# Mutating a minibinder against Arabidopsis protein disulfide isomerase-like 1-5

The target is a thioredoxin domain of protein disulfide isomerase-like 1-5 from Arabidopsis thaliana. The site consists mostly of loops, with a helix alongside.

Target sequence: LLESDPSPNSIEEFCSGLAHGTVSRYYRSEPVPDNENASIVTVVGKTFDGLVLNSRENVLLEVHTPWCVNCEALSKQIEKLAKHFKGFENLVFARIDASANEHTKLQVDDKYPIILLYKSGEKEKPLKLSTKLSAKDIAVFINEELL

Starting binder, 87 residues: SLAEMAKILQRYLAYLARLLSMGMKRLEYLLEEEEEELEESGGKESKAAIRKKYKKKIKKFFKGHFKTLEEAYDEFIEKMEKAIAAS

Predicted starting complex, target first:
Amino acid sequence: LLESDPSPNSIEEFCSGLAHGTVSRYYRSEPVPDNENASIVTVVGKTFDGLVLNSRENVLLEVHTPWCVNCEALSKQIEKLAKHFKGFENLVFARIDASANEHTKLQVDDKYPIILLYKSGEKEKPLKLSTKLSAKDIAVFINEELL
Amino acid sequence: SLAEMAKILQRYLAYLARLLSMGMKRLEYLLEEEEEELEESGGKESKAAIRKKYKKKIKKFFKGHFKTLEEAYDEFIEKMEKAIAAS
């Protein structure tokens, strides 16, 4: 229920600011999850800077949506890769739901799932991997790019 | 407050628009992909298999996308109810 006689300027100013782009852009994020002991780190909008861009680690990031037809199969492949590279220093496997999380450096795409490799020291130019590659082929790529 | 409720509504509408845009692009991609496979098909039997495959893909897409829209609406309602209770 709206309060009676709200200030016309405060409501009008808010709406005008939205229309003219003077109200700050809101970037959506899921709540920060508990990643303790996770083999694959769940990244959200609030943690993208810290866990991906500002991390000293190489990050292999799966970008998915709830309506992605092939995301379950890819997630299983990524789990196999995380197990294969267990103990390899400076490599983190991560995932983010693009429908629920936004970030200025995470470009919206129409072909989810997407696999991105954010190399340590080269975070501004992530490498996009084909999702048609097998887990073995992805492992070879990781070895060639990071070793 | 009225400003808080307006903010919650604005954020929901923006999110809904984003979800709809993402969903429309995905559907368009699926339809284009089906058309491309049908053009490359050499036989009637093969075309029927392609159409059946894409019907399943489109159904799965709508199921997942609709669920996401429902969750967005539920979140909006929850936040609005809290804002009303706090006023």

Two binder helices meet the site, with several side chains gathered around target Trp67 and others reaching the target's charged Arg28, Glu102, Asp110 and Lys111. Every complex here is modelled, so all outcomes are predicted rather than measured.

Each round mutates the best binder so far, called the parent sequence. Residues belong to the binder unless marked as the target's.

## Round 1: Glu75Ser

Glu75, on helix 2, forms a salt bridge with target Arg28. What does serine do here?

Prediction: The variant comes out far behind, with no reliable placement on the target. Short, neutral serine probably cannot replace the charge pairing.

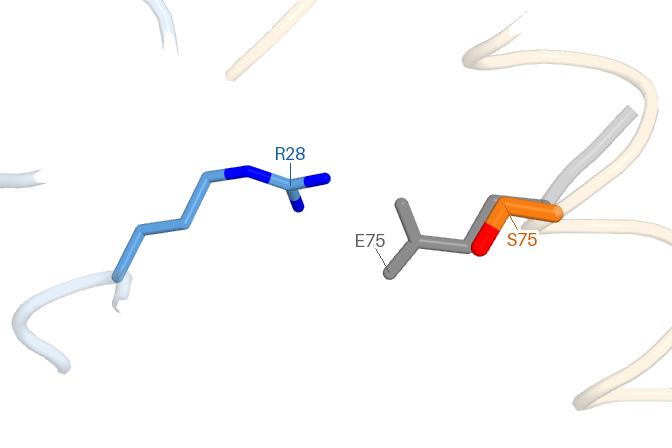
Glu75Ser overlaid on the parent pose near target Arg28, with the old side chain gray, the new one orange and target residues blue. Only one of the repeated predictions is pictured each time, with dashes for its possible hydrogen bonds; the text counts only contacts that most of the models share.

## Round 2: Arg18His

On helix 1, Arg18 hydrogen-bonds to the backbone of target Ala98 and Ser99 and salt-bridges target Glu102. How does histidine compare?

Prediction: The modelled interface deteriorates sharply, leaving the pose uncertain. Histidine likely lacks the reach and steady positive charge this network uses.

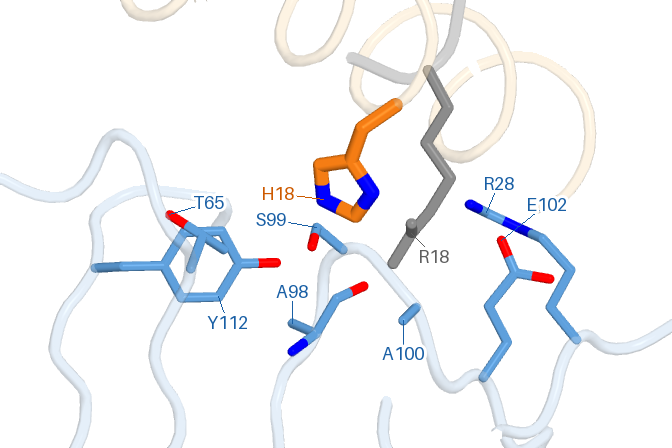
Arg18His with target Ala98, Ser99 and Glu102.

## Round 3: Arg11Ile

Arg11, on helix 1, rests against target Tyr26. What follows from isoleucine?

Prediction: The design falls far behind, and no clear binding mode emerges. A stiff, branched hydrocarbon may suit this spot less than a flexible polar chain.

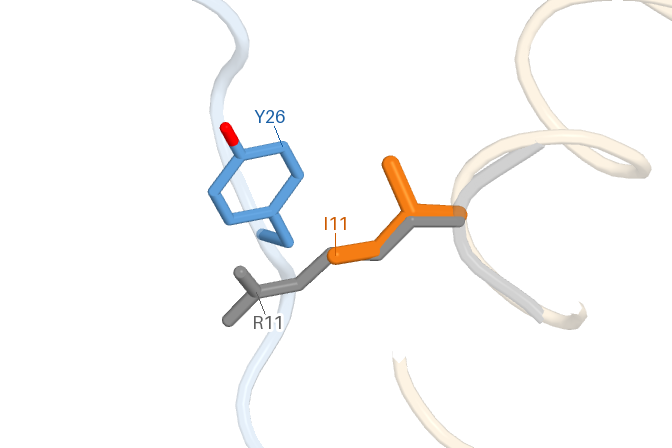
Arg11Ile overlaid on the parent pose near target Tyr26.

## Round 4: Tyr15Glu and Phe61Val

Tyr15, on helix 1, lies against target Arg28 and hydrogen-bonds to the backbone of target Ser99. Phe61, on helix 2, touches target Trp67. What if both change?

Prediction: The pair comes out far behind, without a trustworthy pose. Losing either ring could be responsible.

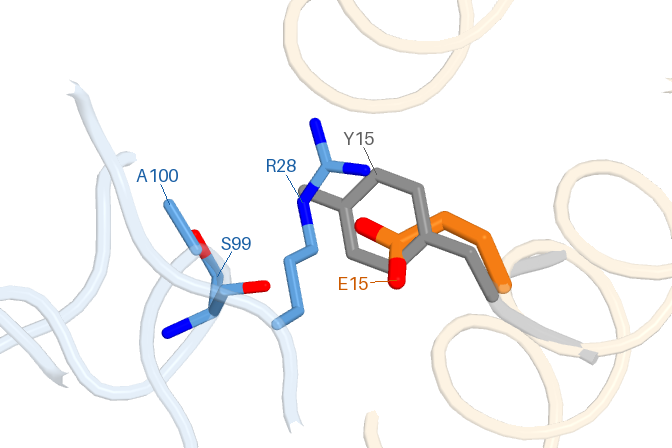
Tyr15Glu overlaid on the parent pose near target Arg28 and Ser99.

## Round 5: Tyr15Ala

What if only Tyr15, the partner of target Arg28 and Ser99, changes, this time to alanine?

Prediction: The modelled interface deteriorates severely, and the binder's position is unresolved. A methyl group presumably cannot cover target Arg28 as a ring does.

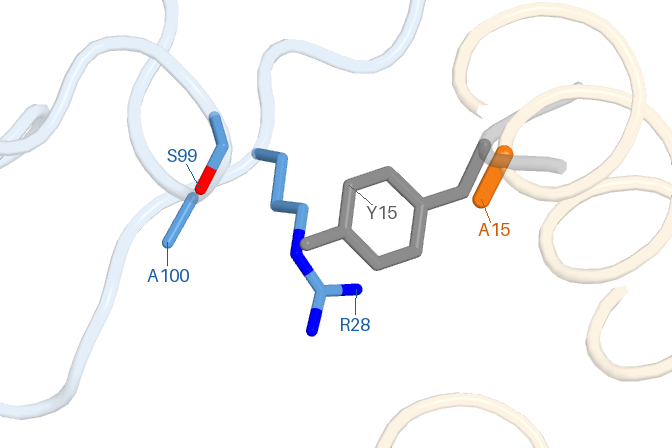
Tyr15Ala overlaid on the parent pose near target Arg28 and Ser99.

## Round 6: Tyr29Phe

Tyr29, on helix 1, leans on target Lys111. What does removing its hydroxyl do?

Prediction: The variant lands far behind, with no dependable pose. The contacts do not explain so large an effect.

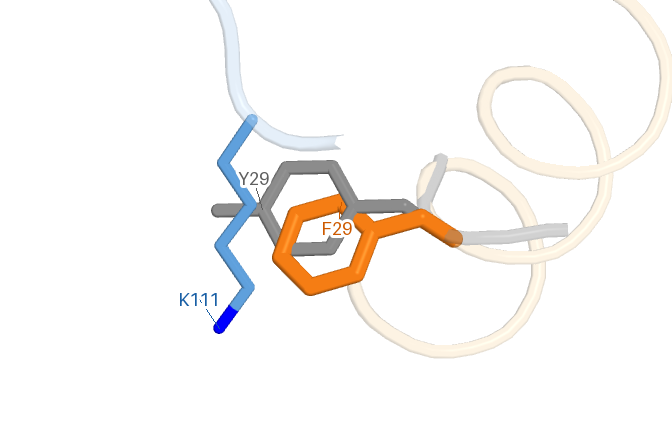
Tyr29Phe overlaid on the parent pose near target Lys111.

## Round 7: Thr68Val

Thr68, on helix 2, touches target Trp67. What happens when a methyl replaces its hydroxyl?

Prediction: The modelled interface improves, and Thr68Val enters the parent sequence. Val68 contacts both Pro66 and Trp67 of the target, although Lys60 loses its hydrogen bond to the backbone of target Val69. A fully nonpolar side chain probably suits those two rings better.

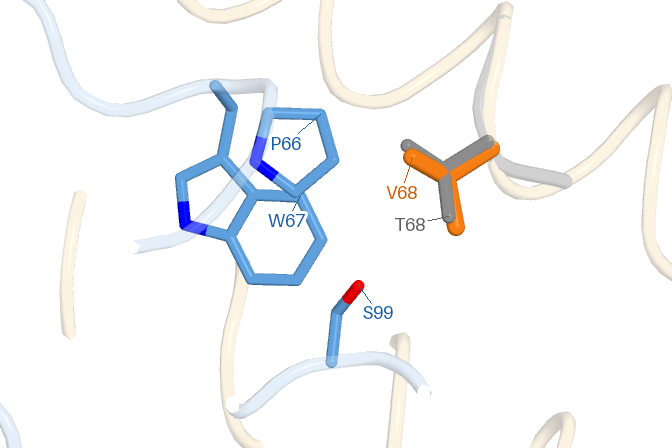
Thr68Val with target Pro66 and Trp67.

## Round 8: Met22Phe

Met22, on helix 1, nestles among target Trp67, Ala98, Ser99 and Tyr112. How does phenylalanine fare?

Prediction: It comes out far behind, and the binder cannot be placed with confidence. The hollow may need methionine's slender, flexible shape.

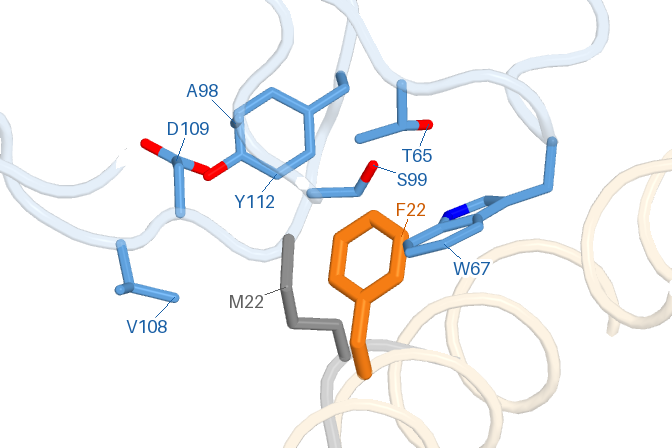
Met22Phe overlaid on the parent pose among target Trp67, Ala98, Ser99 and Tyr112.

## Round 9: Arg11Glu and Tyr29Phe

Arg11 now salt-bridges target Asp5 besides touching target Tyr26, while Tyr29 meets target Lys111. What does this pair of mutations do?

Prediction: The modelled interface deteriorates. Both positions keep their packing, but target Asp5 loses its bridges to residues 11 and 7, and Gln10 leaves target Leu18. Charge reversal plausibly contributes. Why this pair suffers less than Tyr29Phe did in an earlier parent is unclear.

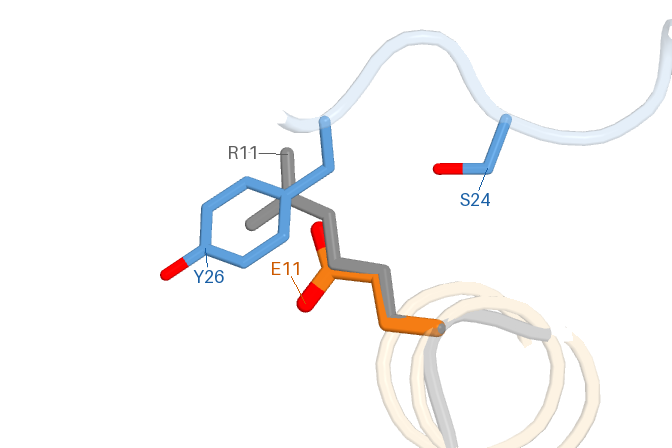
Arg11Glu near target Ser24 and Tyr26, with the old binder overlaid on the new pose.

## Round 10: Leu19Phe and Glu75Phe

Leu19, on helix 1, contacts target Trp67, and Glu75 pairs with target Arg28. What do two phenylalanines bring?

Prediction: The design finishes far behind, lacking a credible pose. The missing charge, crowding at target Trp67, or both may be responsible.

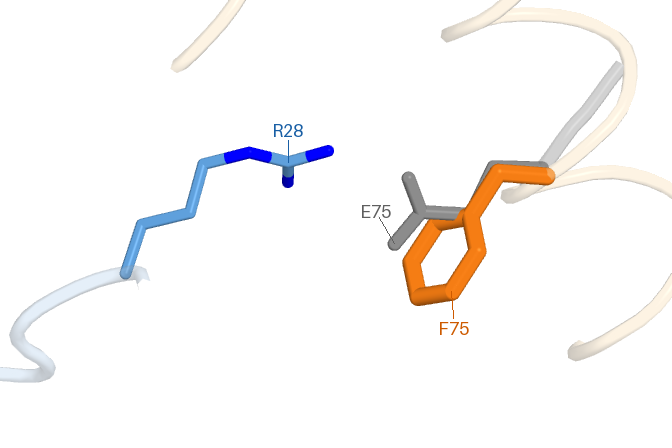
Glu75Phe overlaid on the parent pose near target Arg28.

## Round 11: Arg26Glu

Arg26, on helix 1, lies against target Trp67. What does reversing its charge do?

Prediction: The variant comes out ahead and becomes the parent sequence. Glu26 keeps that contact, Leu30 reaches target Val69, and Glu33 gains a salt bridge to target Lys111. Removing a long, positive side chain may let this end of the helix settle closer.

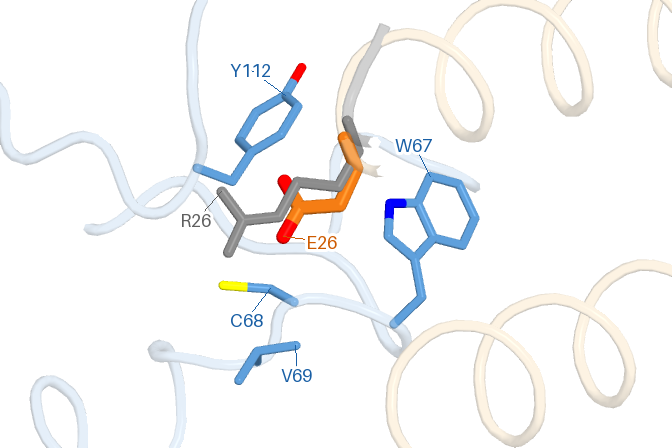
Arg26Glu with target Trp67, Val69 and Tyr112.

## Round 12: Tyr15His

Tyr15 now both touches and hydrogen-bonds to target Arg28, and still bonds to the backbone of target Ser99. How does histidine compare?

Prediction: The two are about level, so tyrosine stays. His15 keeps both interactions with target Arg28 but loses the backbone bond, suggesting that the ring matters more than that bond.

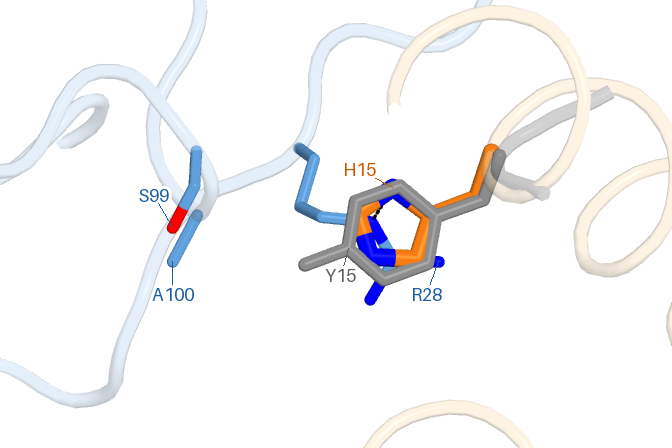
Tyr15His with target Arg28 and Ser99.

## Round 13: Leu19His

Leu19 sits against target Trp67 and Ser99. What does a polar ring do here?

Prediction: The modelled interface deteriorates greatly. His19 retains only target Trp67, while target Ser99 also loses its hydrogen bond from Arg18 and its contact with Met22. The ring may push its neighbors away from that loop.

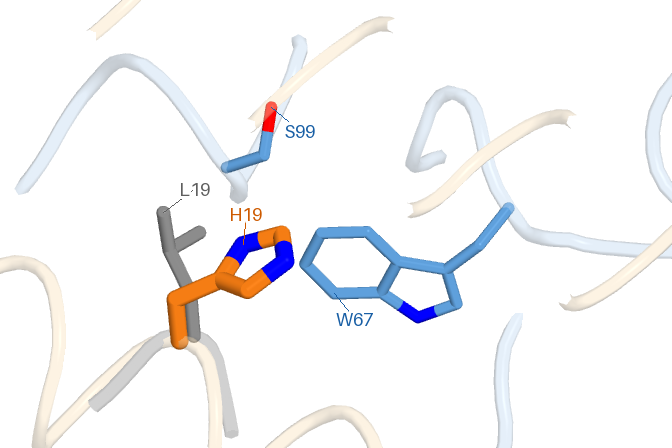
Leu19His with target Trp67 and Ser99.

## Round 14: Glu26Phe

Glu26 touches target Trp67. What if it becomes aromatic?

Prediction: The variant drops far behind. The binder adopts a different pose, with Phe26 against target Phe85 and Ala135. The added ring may favor a competing nonpolar patch in this sequence.

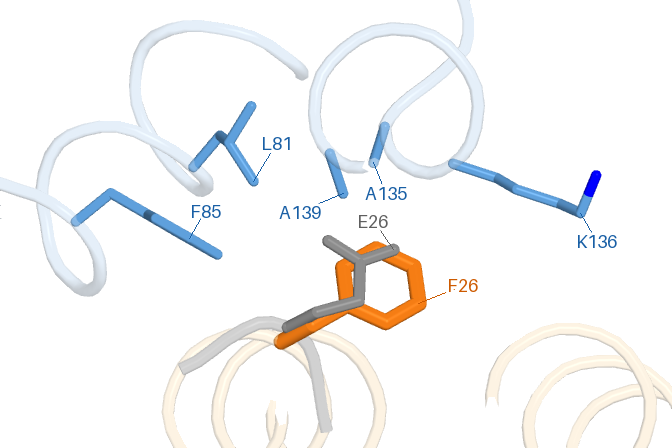
Glu26Phe near target Phe85 and Ala135, with the old binder overlaid.

## Round 15: His65Phe

His65, on helix 2, borders target Trp67. How does phenylalanine fare here?

Prediction: The modelled interface holds about steady, and histidine is retained. Phe65 makes the same contact, so either ring seems adequate.

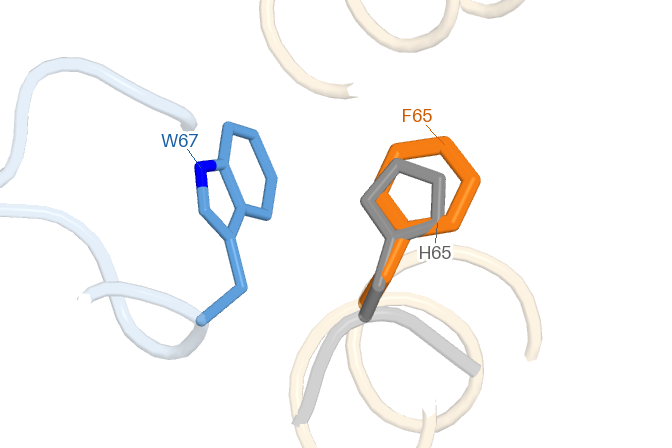
His65Phe with target Trp67.

## Round 16: Tyr15Asp and Met22Val

Tyr15 engages target Arg28 and Ser99, while Met22 touches target Trp67, Ala98, Ser99 and Tyr112. What if both shrink?

Prediction: The pair comes out far behind. Asp15 salt-bridges target Arg28 but approaches the negative target Glu102, and Val22 reaches only target Trp67. Arg18 also sits near the positive target Arg28, and Lys60 loses a bridge to target Glu72. Repulsion and lost packing probably outweigh the new bridge, though the mutations' shares cannot be separated.

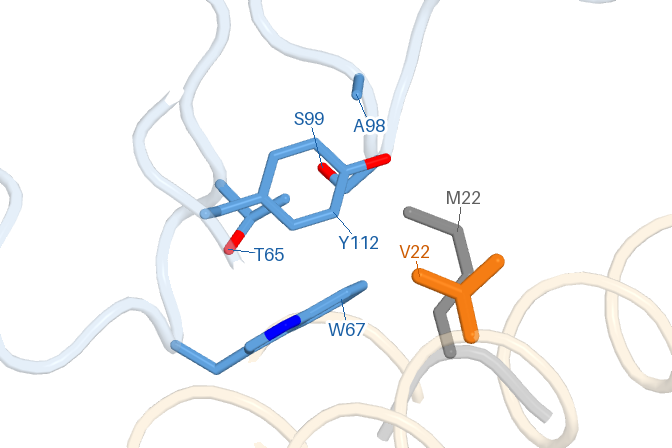
Met22Val with target Trp67, Ala98, Ser99 and Tyr112.

## Round 17: Tyr29His and Gly64Tyr

Tyr29 contacts target Asp110 and Lys111, while Gly64, on helix 2, grazes target Pro66 and Trp67. What do histidine and tyrosine change?

Prediction: The result is roughly a tie, and the parent sequence stands. His29 keeps both contacts, and Tyr64 rests on both target rings. Glu33 trades its bridge to target Lys111 for a hydrogen bond to target Asn70, so gains and losses may cancel.

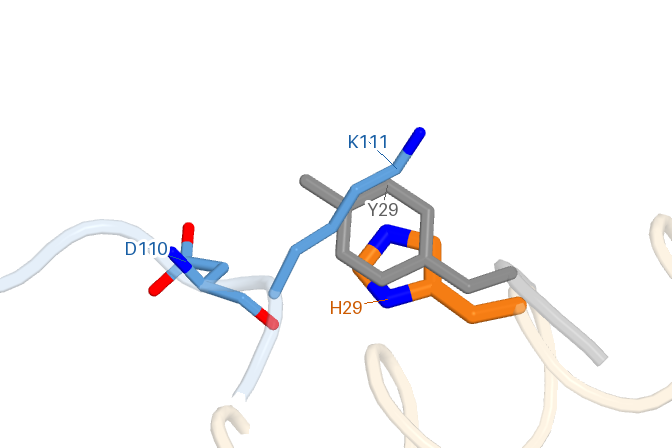
Tyr29His with target Asp110 and Lys111.

## Round 18: Ala3Thr and Gly64Leu

Ala3, early in helix 1, meets target Pro8, Ser10 and Ile11, and Gly64 skims target Pro66 and Trp67. What if both grow?

Prediction: The design stays about even, and neither mutation is kept. Leu64 covers both target rings, Glu33 packs against target Lys111, and Lys57 hydrogen-bonds to target Asn70. Perhaps offsetting this, Thr3 only brushes target Ser10 and Ile11, and Tyr15 loses its hydrogen bond to target Arg28.

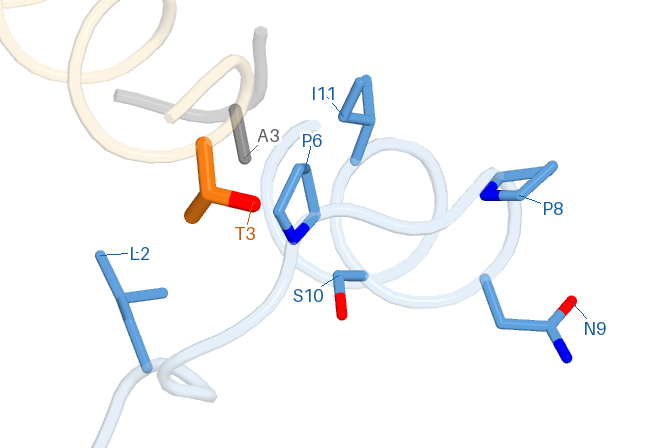
Ala3Thr with target Pro8, Ser10 and Ile11.

## Round 19: Glu26Phe and Phe62Glu

Glu26 touches target Trp67, whereas Phe62, on helix 2, has no lasting target contact. What if they exchange side chains?

Prediction: The modelled interface improves, and both mutations are kept. Phe26 fits against target Trp67, Cys68 and Tyr112, although Tyr29 leaves target Asp110, Leu30 leaves target Val69, and Glu33 loses its bridge to target Lys111.

Glu62 makes no consistent target contact, yet Glu26Phe alone falls far behind this same parent. Phe62Glu therefore seems to act indirectly, perhaps by altering helix packing or disfavoring the competing pose.

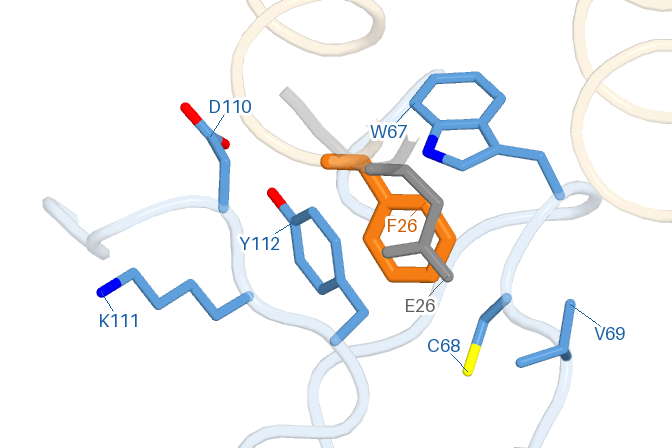
Glu26Phe with target Trp67, Cys68 and Tyr112.

## Thr68Val, Arg26Phe and Phe62Glu together

The round 19 design is the best overall, far ahead of the start in the prediction and with a confidently modelled interface. It carries three mutations, with position 26 reaching phenylalanine by way of glutamate.

Final sequence: SLAEMAKILQRYLAYLARLLSMGMKFLEYLLEEEEEELEESGGKESKAAIRKKYKKKIKKFEKGHFKVLEEAYDEFIEKMEKAIAAS

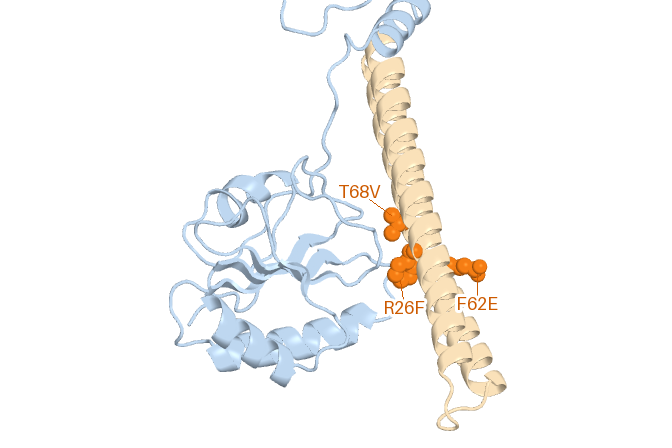
The whole final complex, with the target pale blue, the binder pale orange and binder Phe26, Glu62 and Val68 as orange spheres.

## What this target wants from a binder

The predictions favor a largely nonpolar collar around target Trp67: leucine at binder position 19, flexible methionine at 22, valine at 68 and phenylalanine at 26, provided Glu62 accompanies it. Phe61 and either histidine or phenylalanine at 65 complete the collar.

Around it, they favor Arg18 for the target's Glu102 and neighboring loop backbone, and both Glu75 and a tyrosine or histidine ring at 15 for target Arg28. Arg11 and Tyr29 are worth retaining beside target Tyr26 and Lys111, respectively.

The models argue against rings at 19 or 22, small or acidic residues at 15, and loss of the original charges at 11, 18 or 75, though some of this evidence comes from paired mutations. Extra bulk at 64 brings contacts but no predicted gain in the combinations tried.